The target is a DUF4825 domain-containing protein from an unclassified Bacillus.

Target sequence: MKRNTFLITITLLAAFFAYNYFSIEQTTYGDVVSNLLKDNETVIRVEISKTSYNDNAVTSRKTAIISNEDSINRLLKEPVDMELKTHDRNPAIVYWLTFYTDVEEIKGFDIIMDNELALIGKEQYRISGNNKLAETIENLHIDWETH

Starting binder sequence: PPDFEAMEPQDIFIYFQMNYGQRGSDRYKEDAARAREAIARYYEENAPDRKEEKLEIFDRYAQ

Modelled complex:
Amino acid sequence: MKRNTFLITITLLAAFFAYNYFSIEQTTYGDVVSNLLKDNETVIRVEISKTSYNDNAVTSRKTAIISNEDSINRLLKEPVDMELKTHDRNPAIVYWLTFYTDVEEIKGFDIIMDNELALIGKEQYRISGNNKLAETIENLHIDWETH
Amino acid sequence: PPDFEAMEPQDIFIYFQMNYGQRGSDRYKEDAARAREAIARYYEENAPDRKEEKLEIFDRYAQ
Repeated sequence: MKRNTFLITITLLAAFFAYNYFSIEQTTYGDVVSNLLKDNETVIRVEISKTSYNDNAVTSRKTAIISNEDSINRLLKEPVDMELKTHDRNPAIVYWLTFYTDVEEIKGFDIIMDNELALIGKEQYRISGNNKLAETIENLHIDWETH
Repeated sequence: PPDFEAMEPQDIFIYFQMNYGQRGSDRYKEDAARAREAIARYYEENAPDRKEEKLEIFDRYAQ
């Protein structure tokens, strides 16, 4: 085997492993949420808080309880194709959502996020592109309770 | 440090987020351990099914 052919082969193998490694780390909002919701689990309530900050101080905190089926479905489905990549950093606590299901023996899950990072369930992600979940929250016309 | 037992859990999480620059100090670690106990007591009393998950989330912010 000529040296150039050997180097090309090694480079292609390295690229293949790098591609597969990075592809394994990438997922979508829909896939992550589907894995957290077992078969036949239905989300019946979502508690949301939104925290605003100014220079290391909380300037406002708003909360809401969402039990309307159409609004819950929008939170679960509108961001379904939002791309996520495994990440090591925690999001800032800007939005905190807690999803509750109709099965008492199954724990709900949390989503904590800012515009760029999300902690969903037990895993940390970077959001690729626009934060579609934040857009859905802002478009729901939520009746916030200010604190 | 604030009185963690008097705080809602979300405010405890925000406290550690905002003080992340002190991570690793003995004081920060001691405060984190006390806050963890406060969070555990809160959820044990109010939502025991969710306690372990909330503690795992706290640990990500306080470590």

Every structure and outcome here comes from computational prediction, with nothing measured at the bench.

## Round 1: Gln17

Here's the takeaway for mutating the binder's glutamine 17 to isoleucine: predicted binding deteriorates. On helix 1, Gln17 hydrogen-bonds to the target's Tyr53 and Ile93 backbone while resting against Ala92 and Ile93. Isoleucine keeps only the packing on Ile93. Its side chain cannot form hydrogen bonds, which likely explains the decline. The starting sequence remains the working design.

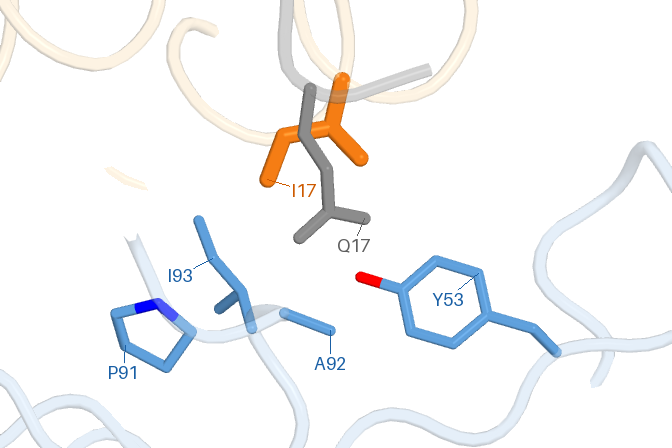
Glutamine 17 (gray) to isoleucine (orange), with target residues Tyr53, Ala92 and Ile93 in blue. The close-ups each come from a single predicted structure, whose polar contacts are dashed; only those that persist from model to model count as bonds in the text.

## Round 2: Gln10

For the glutamine 10 to arginine variant, modelled binding persists about unchanged. Gln10, on helix 1, hydrogen-bonds to target Ser49 and lies against target Trp96. Arginine touches both but loses the hydrogen bond and brings a positive charge near target Arg61. The preserved packing may be enough here. The mutation is not kept.

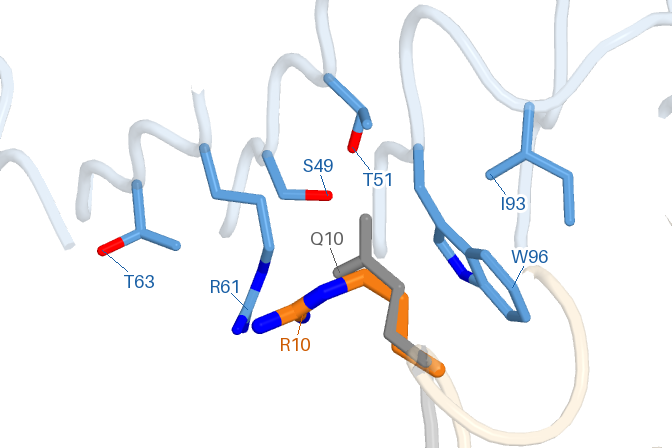
Glutamine 10 to arginine, beside target Ser49, Arg61 and Trp96.

## Round 3: Phe13

Predicted affinity for phenylalanine 13 to methionine: no real departure from the working design. The phenylalanine ring on helix 1 leans on target Trp96. Methionine holds that contact and also reaches target Ile93, so an aromatic ring seems unnecessary on this hydrophobic patch. The working design is unchanged.

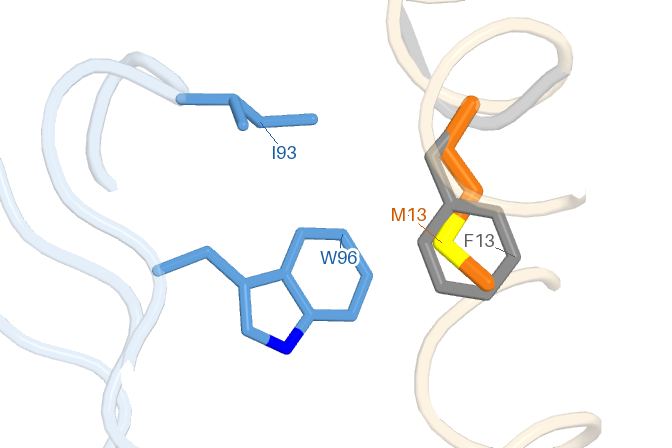
Phenylalanine 13 to methionine, with target Ile93 and Trp96.

## Round 4: Gln17 and Glu52

The takeaway for glutamine 17 to valine with glutamate 52 to isoleucine is that computed binding weakens. Valine, like isoleucine before it, touches target Ile93 but gives up the hydrogen bonds to Tyr53 and the Ile93 backbone. Binder position 52, on helix 3, has no lasting target contact in either form. Position 17 is the likelier cause, though this round cannot separate the two. Neither is kept.

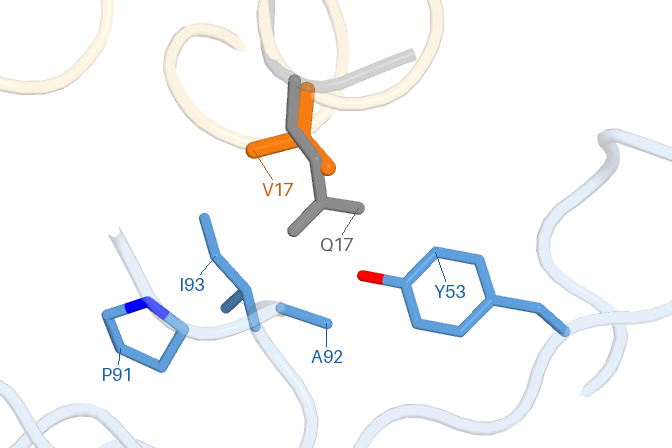
Glutamine 17 to valine, near target Tyr53, Ala92 and Ile93.

## Round 5: Arg50

For the arginine 50 to proline variant, binding is expected to deteriorate. From helix 3, Arg50 lies along target Lys107 and Gly108 and forms a salt bridge with target Asp110. Proline only grazes target Ile106. The cost may come from leaving this patch nearly uncovered, or from proline's tendency to disturb helices. Arg50 stays.

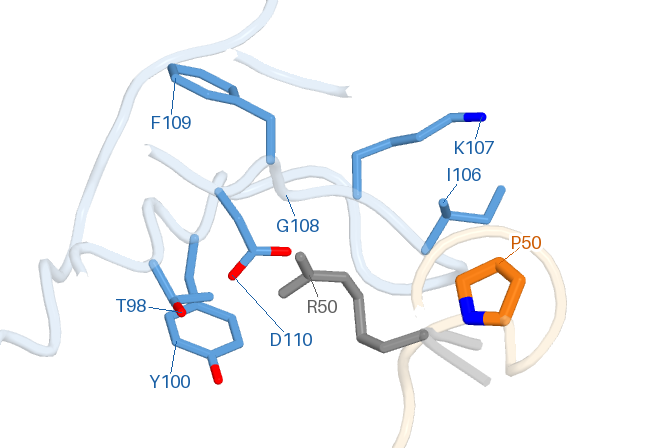
Arginine 50 to proline, with target Ile106, Lys107, Gly108 and Asp110.

## Round 6: Gln10

Predicted affinity for glutamine 10 to aspartate: a decline from the working design. Aspartate loses the hydrogen bond to target Ser49 and makes only glancing contact with target Trp96 and Arg61. Arginine also lost that bond, without penalty, so the likelier problems are poorer packing on Trp96 and a carboxylate that is costly to shield from water. The mutation is dropped.

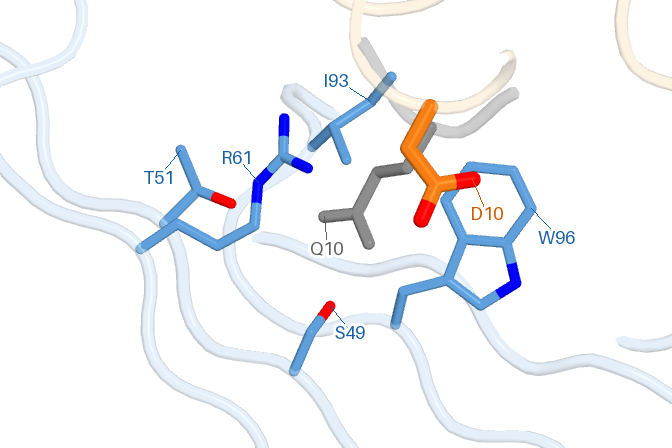
Glutamine 10 to aspartate, near target Ser49, Arg61 and Trp96.

## Round 7: Tyr61

Here's the takeaway for tyrosine 61 to histidine: modelled binding deteriorates. The binder's Tyr61, on helix 3, packs against target Asn90 and Ile93 and hydrogen-bonds to the backbone of Pro91 in the same loop. Histidine retains Ile93 and bonds to Asn90 through its own backbone, but appears too short to reach Pro91. Tyrosine stays.

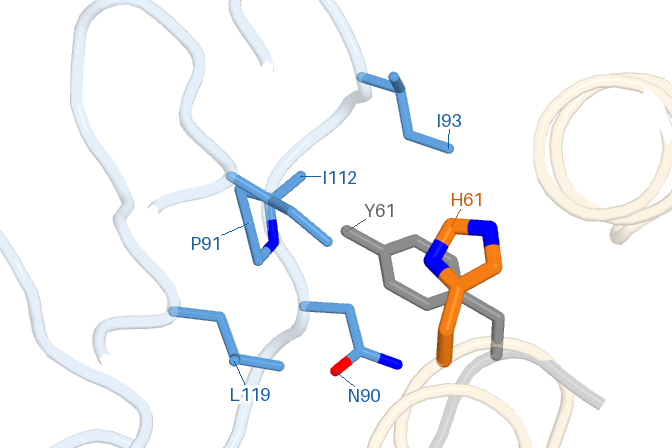
Tyrosine 61 to histidine, beside target Asn90, Pro91 and Ile93.

## Round 8: Tyr61

For the tyrosine 61 to arginine variant, predicted binding stays about the same. Arginine reproduces both the packing on target Asn90 and Ile93 and the hydrogen bond to the Pro91 backbone. This suggests that the target loop needs a long side chain ending in a hydrogen-bond donor, with or without a ring. The working design keeps tyrosine.

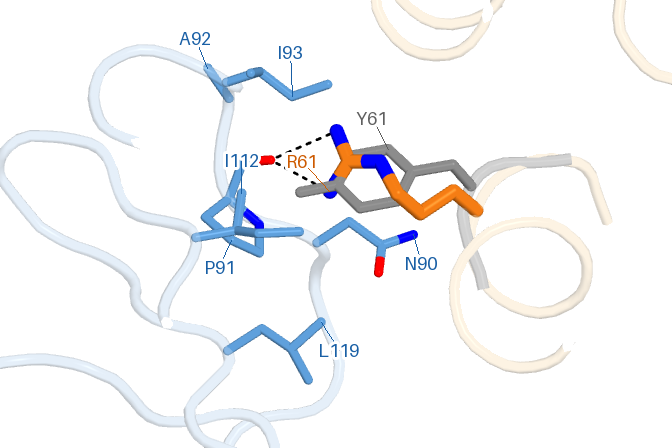
Tyrosine 61 to arginine, with target Asn90, Pro91 and Ile93.

## Round 9: Tyr61

Computed affinity for tyrosine 61 to aspartate: a steep decline from the working design. Aspartate hydrogen-bonds to target Asn90 but loses both the Pro91 bond and the Ile93 packing. Elsewhere, binder Gln17 loses its bond to target Tyr53. A short, charged side chain seems to fit this loop poorly enough to unsettle helix 1 too. It is discarded.

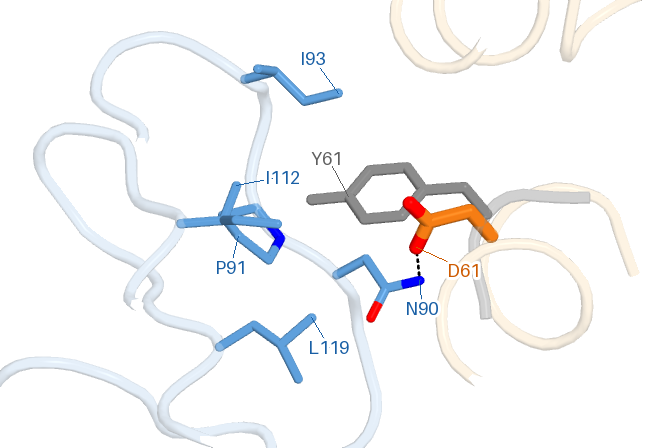
Tyrosine 61 to aspartate, near target Asn90, Pro91 and Ile93.

## Round 10: Arg60

The takeaway for arginine 60 to leucine is that predicted binding improves. Arg60, on helix 3, rests on target Leu119 and Lys122 and bonds to the Lys122 backbone. Leucine gives these up, retaining only the bond from its own backbone to target Asn90, while binder Arg50 gains one to the target's Gly108 backbone. The contacts do not readily explain the gain, though removing a positive charge beside Lys122 may help. Leu60 enters the working design.

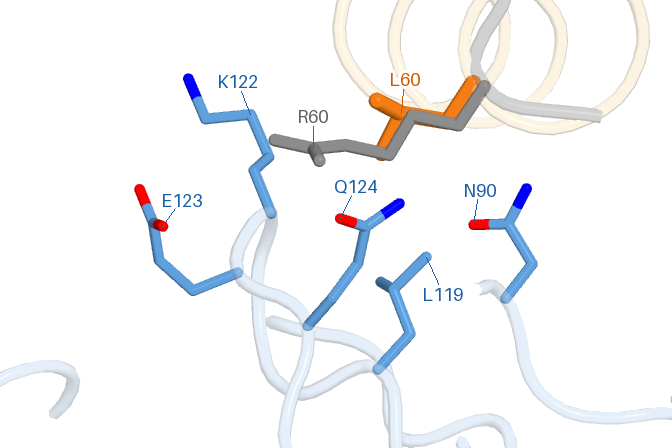
Arginine 60 to leucine, with target Asn90, Leu119 and Lys122.

## Round 11: Gln10 and Lys54

For the variant combining glutamine 10 to aspartate and lysine 54 to asparagine, binding is predicted to deteriorate. Asp10 forms a salt bridge with target Arg61 but forfeits the Trp96 packing and hydrogen bonds to Ser49 and Thr51. On helix 3, Asn54 loses lysine's salt bridge to target Asp110 and only brushes that residue and Trp96. Either mutation could contribute, and neither is carried forward.

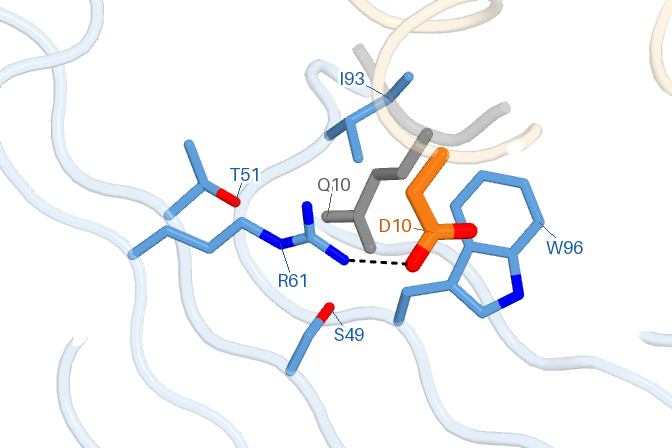
Glutamine 10 to aspartate, among target Ser49, Thr51, Arg61 and Trp96.

## Round 12: Arg50

Modelled affinity for arginine 50 to histidine: about level with the working design. Histidine gives up arginine's contacts with target Ile106, Gly108 and Asp110 and settles against target Tyr100. This position's salt bridge therefore looks replaceable by ring packing, and its loss alone is unlikely to explain the proline result. Arg50 is retained.

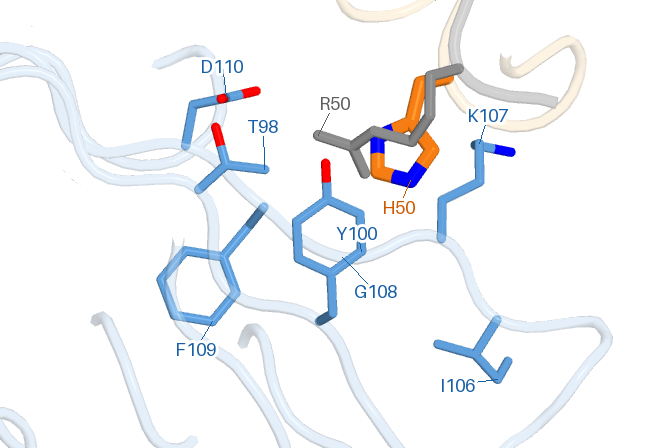
Arginine 50 to histidine, with target Tyr100, Ile106, Gly108 and Asp110.

## Round 13: Ile57

Here's the takeaway for isoleucine 57 to arginine: computed binding deteriorates. Ile57, on helix 3, sits against target Asp110. Arginine adds a salt bridge to it, packing on target Ile112 and Leu119, and a bond to the Gly121 backbone, while binder Arg50 loses its bond to target Gly108. The added contacts do not explain a decline. Perhaps confining a long, charged side chain beside hydrophobic residues costs more than they return. Ile57 stays.

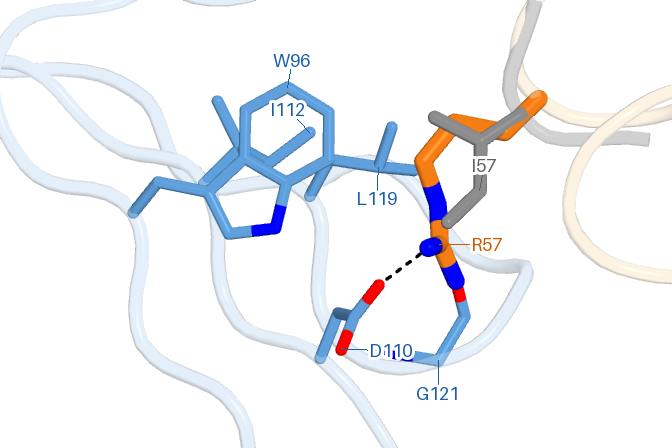
Isoleucine 57 to arginine, among target Asp110, Ile112, Leu119 and Gly121.

## Round 14: Ile14

For the isoleucine 14 to methionine variant, binding is expected to weaken. Ile14, on helix 1, spans target Tyr53 and Ile93, whereas methionine meets only Ile93. Binder Arg50 also loses its bond to target Gly108. Branched isoleucine may fill this space better than a flexible, unbranched chain, and it remains in place.

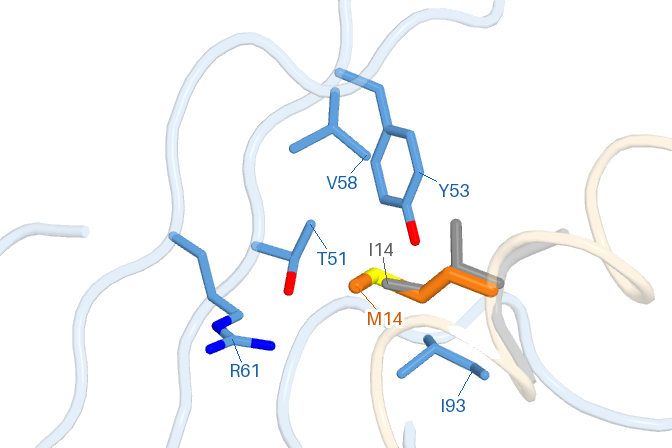
Isoleucine 14 to methionine, with target Thr51, Tyr53 and Ile93.

## Round 15: Leu60

Predicted affinity for leucine 60 to glutamate: a decline from the working design. Glutamate keeps the backbone bond to target Asn90 and adds a hydrogen bond to target Gln124, while binder Arg50 again loses its bond to Gly108. Both charged residues tried here fare worse than leucine, suggesting a preference for a neutral, hydrophobic side chain. Leu60 stays.

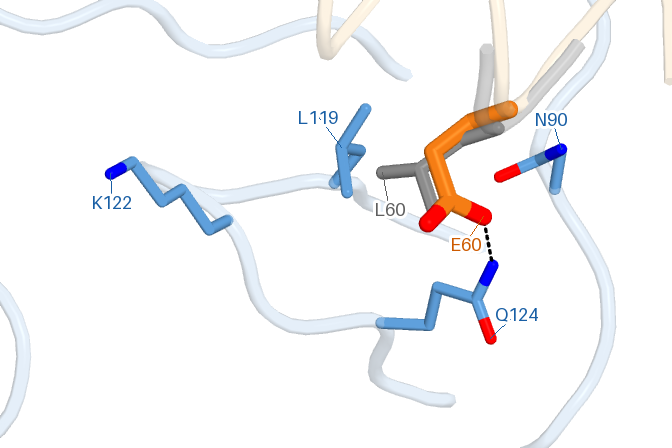
Leucine 60 to glutamate, near target Asn90, Leu119 and Gln124.

## Round 16: Met18

The takeaway for methionine 18 to leucine is that modelled binding improves. In the working design, Met18 on helix 1 touches only target Ala57. Leucine instead nestles against target Tyr53 and Asn56, and its backbone hydrogen-bonds to Asn56. Its branched shape plausibly seats the helix better here. Binder Arg50 loses its bond to target Gly108 this time too, so that bond is a poor guide to outcomes. Leu18 joins Leu60 in the working design.

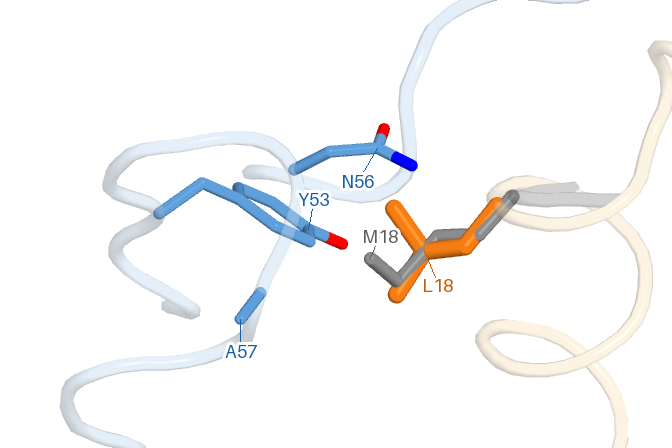
Methionine 18 to leucine, beside target Tyr53, Asn56 and Ala57.

## Round 17: Tyr61

For tyrosine 61 to arginine in the updated working design, predicted binding persists about unchanged. Arginine lacks the contact that tyrosine now makes with target Ile112, but preserves the Asn90 and Ile93 packing and the bond to the Pro91 backbone. As in round 8, those loop contacts seem to matter most. Tyrosine is retained.

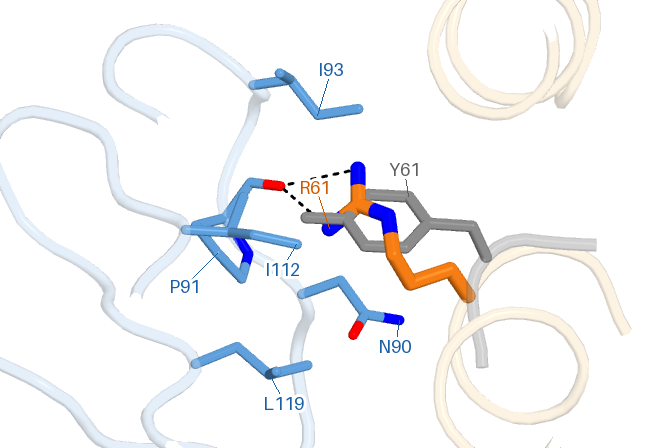
Tyrosine 61 to arginine, with target Asn90, Pro91, Ile93 and Ile112.

## Round 18: Gln10

Computed affinity for glutamine 10 to asparagine: no real departure from the working design. The shorter amide loses the bond to target Ser49 but still rests on Trp96. Since asparagine and aspartate are similar in size, aspartate's earlier penalty probably stems from its charge more than its length. Gln10 stays.

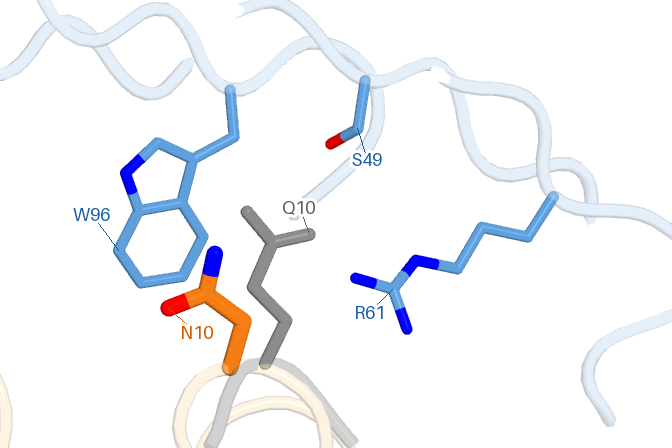
Glutamine 10 to asparagine, near target Ser49, Arg61 and Trp96.

## Round 19: Phe13 and Tyr20

Here's the takeaway for phenylalanine 13 to alanine with tyrosine 20 to arginine: predicted binding improves. Alanine still touches target Trp96, and binder Ile57 now reaches that ring too. Position 20, also on helix 1, makes no consistent target contact before or after. A smaller residue 13 may let both helices close around Trp96, but neither mutation is tested alone, so the credit cannot be assigned. Both are kept.

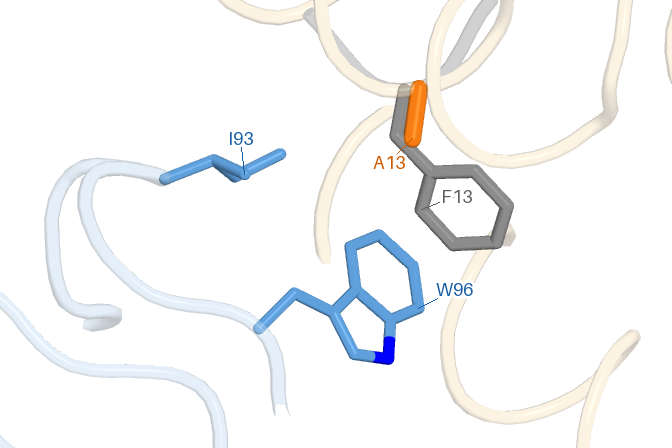
Phenylalanine 13 to alanine, with target Ile93 and Trp96.

## The resulting design

The best design overall carries Ala13, Leu18, Arg20 and Leu60. It is predicted to bind far better than the starting design, and its interface is modelled with confidence.

Final binder sequence: PPDFEAMEPQDIAIYFQLNRGQRGSDRYKEDAARAREAIARYYEENAPDRKEEKLEIFDLYAQ

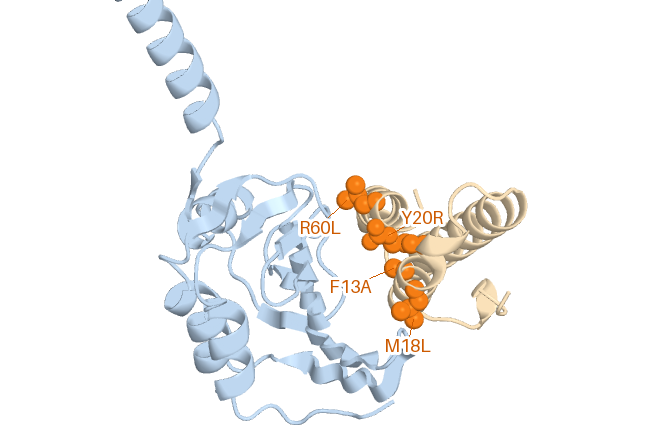
The whole final complex, with the target in pale blue, the binder in pale orange and the side chains that differ from the start as orange spheres.

## What this target wants

On binder helix 1, the predictions favor glutamine at 17, bonding to target Tyr53 and the Ile93 backbone, with branched hydrophobic side chains around Tyr53: isoleucine at 14 and leucine at 18. Position 10 accepts glutamine, asparagine or arginine, all of which pack against target Trp96. Position 13 needs no ring, and alanine there is favored in combination with Arg20.

On helix 3, they favor a long hydrogen-bond donor at 61, tyrosine or arginine, that covers target Ile93 and reaches the Pro91 backbone. Positions 57 and 60 do best with isoleucine and leucine, and position 50 takes arginine or histidine. The final model also has salt bridges from binder Glu8 and Asp11 to target Arg61, from binder Lys54 to target Asp110, and from binder Glu56 to target Lys122, though none is tested in isolation.

The predictions disfavor aspartate at binder positions 10 and especially 61, isoleucine or valine at 17, methionine at 14, proline at 50 and histidine at 61. At 57 and 60, they prefer hydrophobic side chains to the charged ones tried, even when those make more contacts.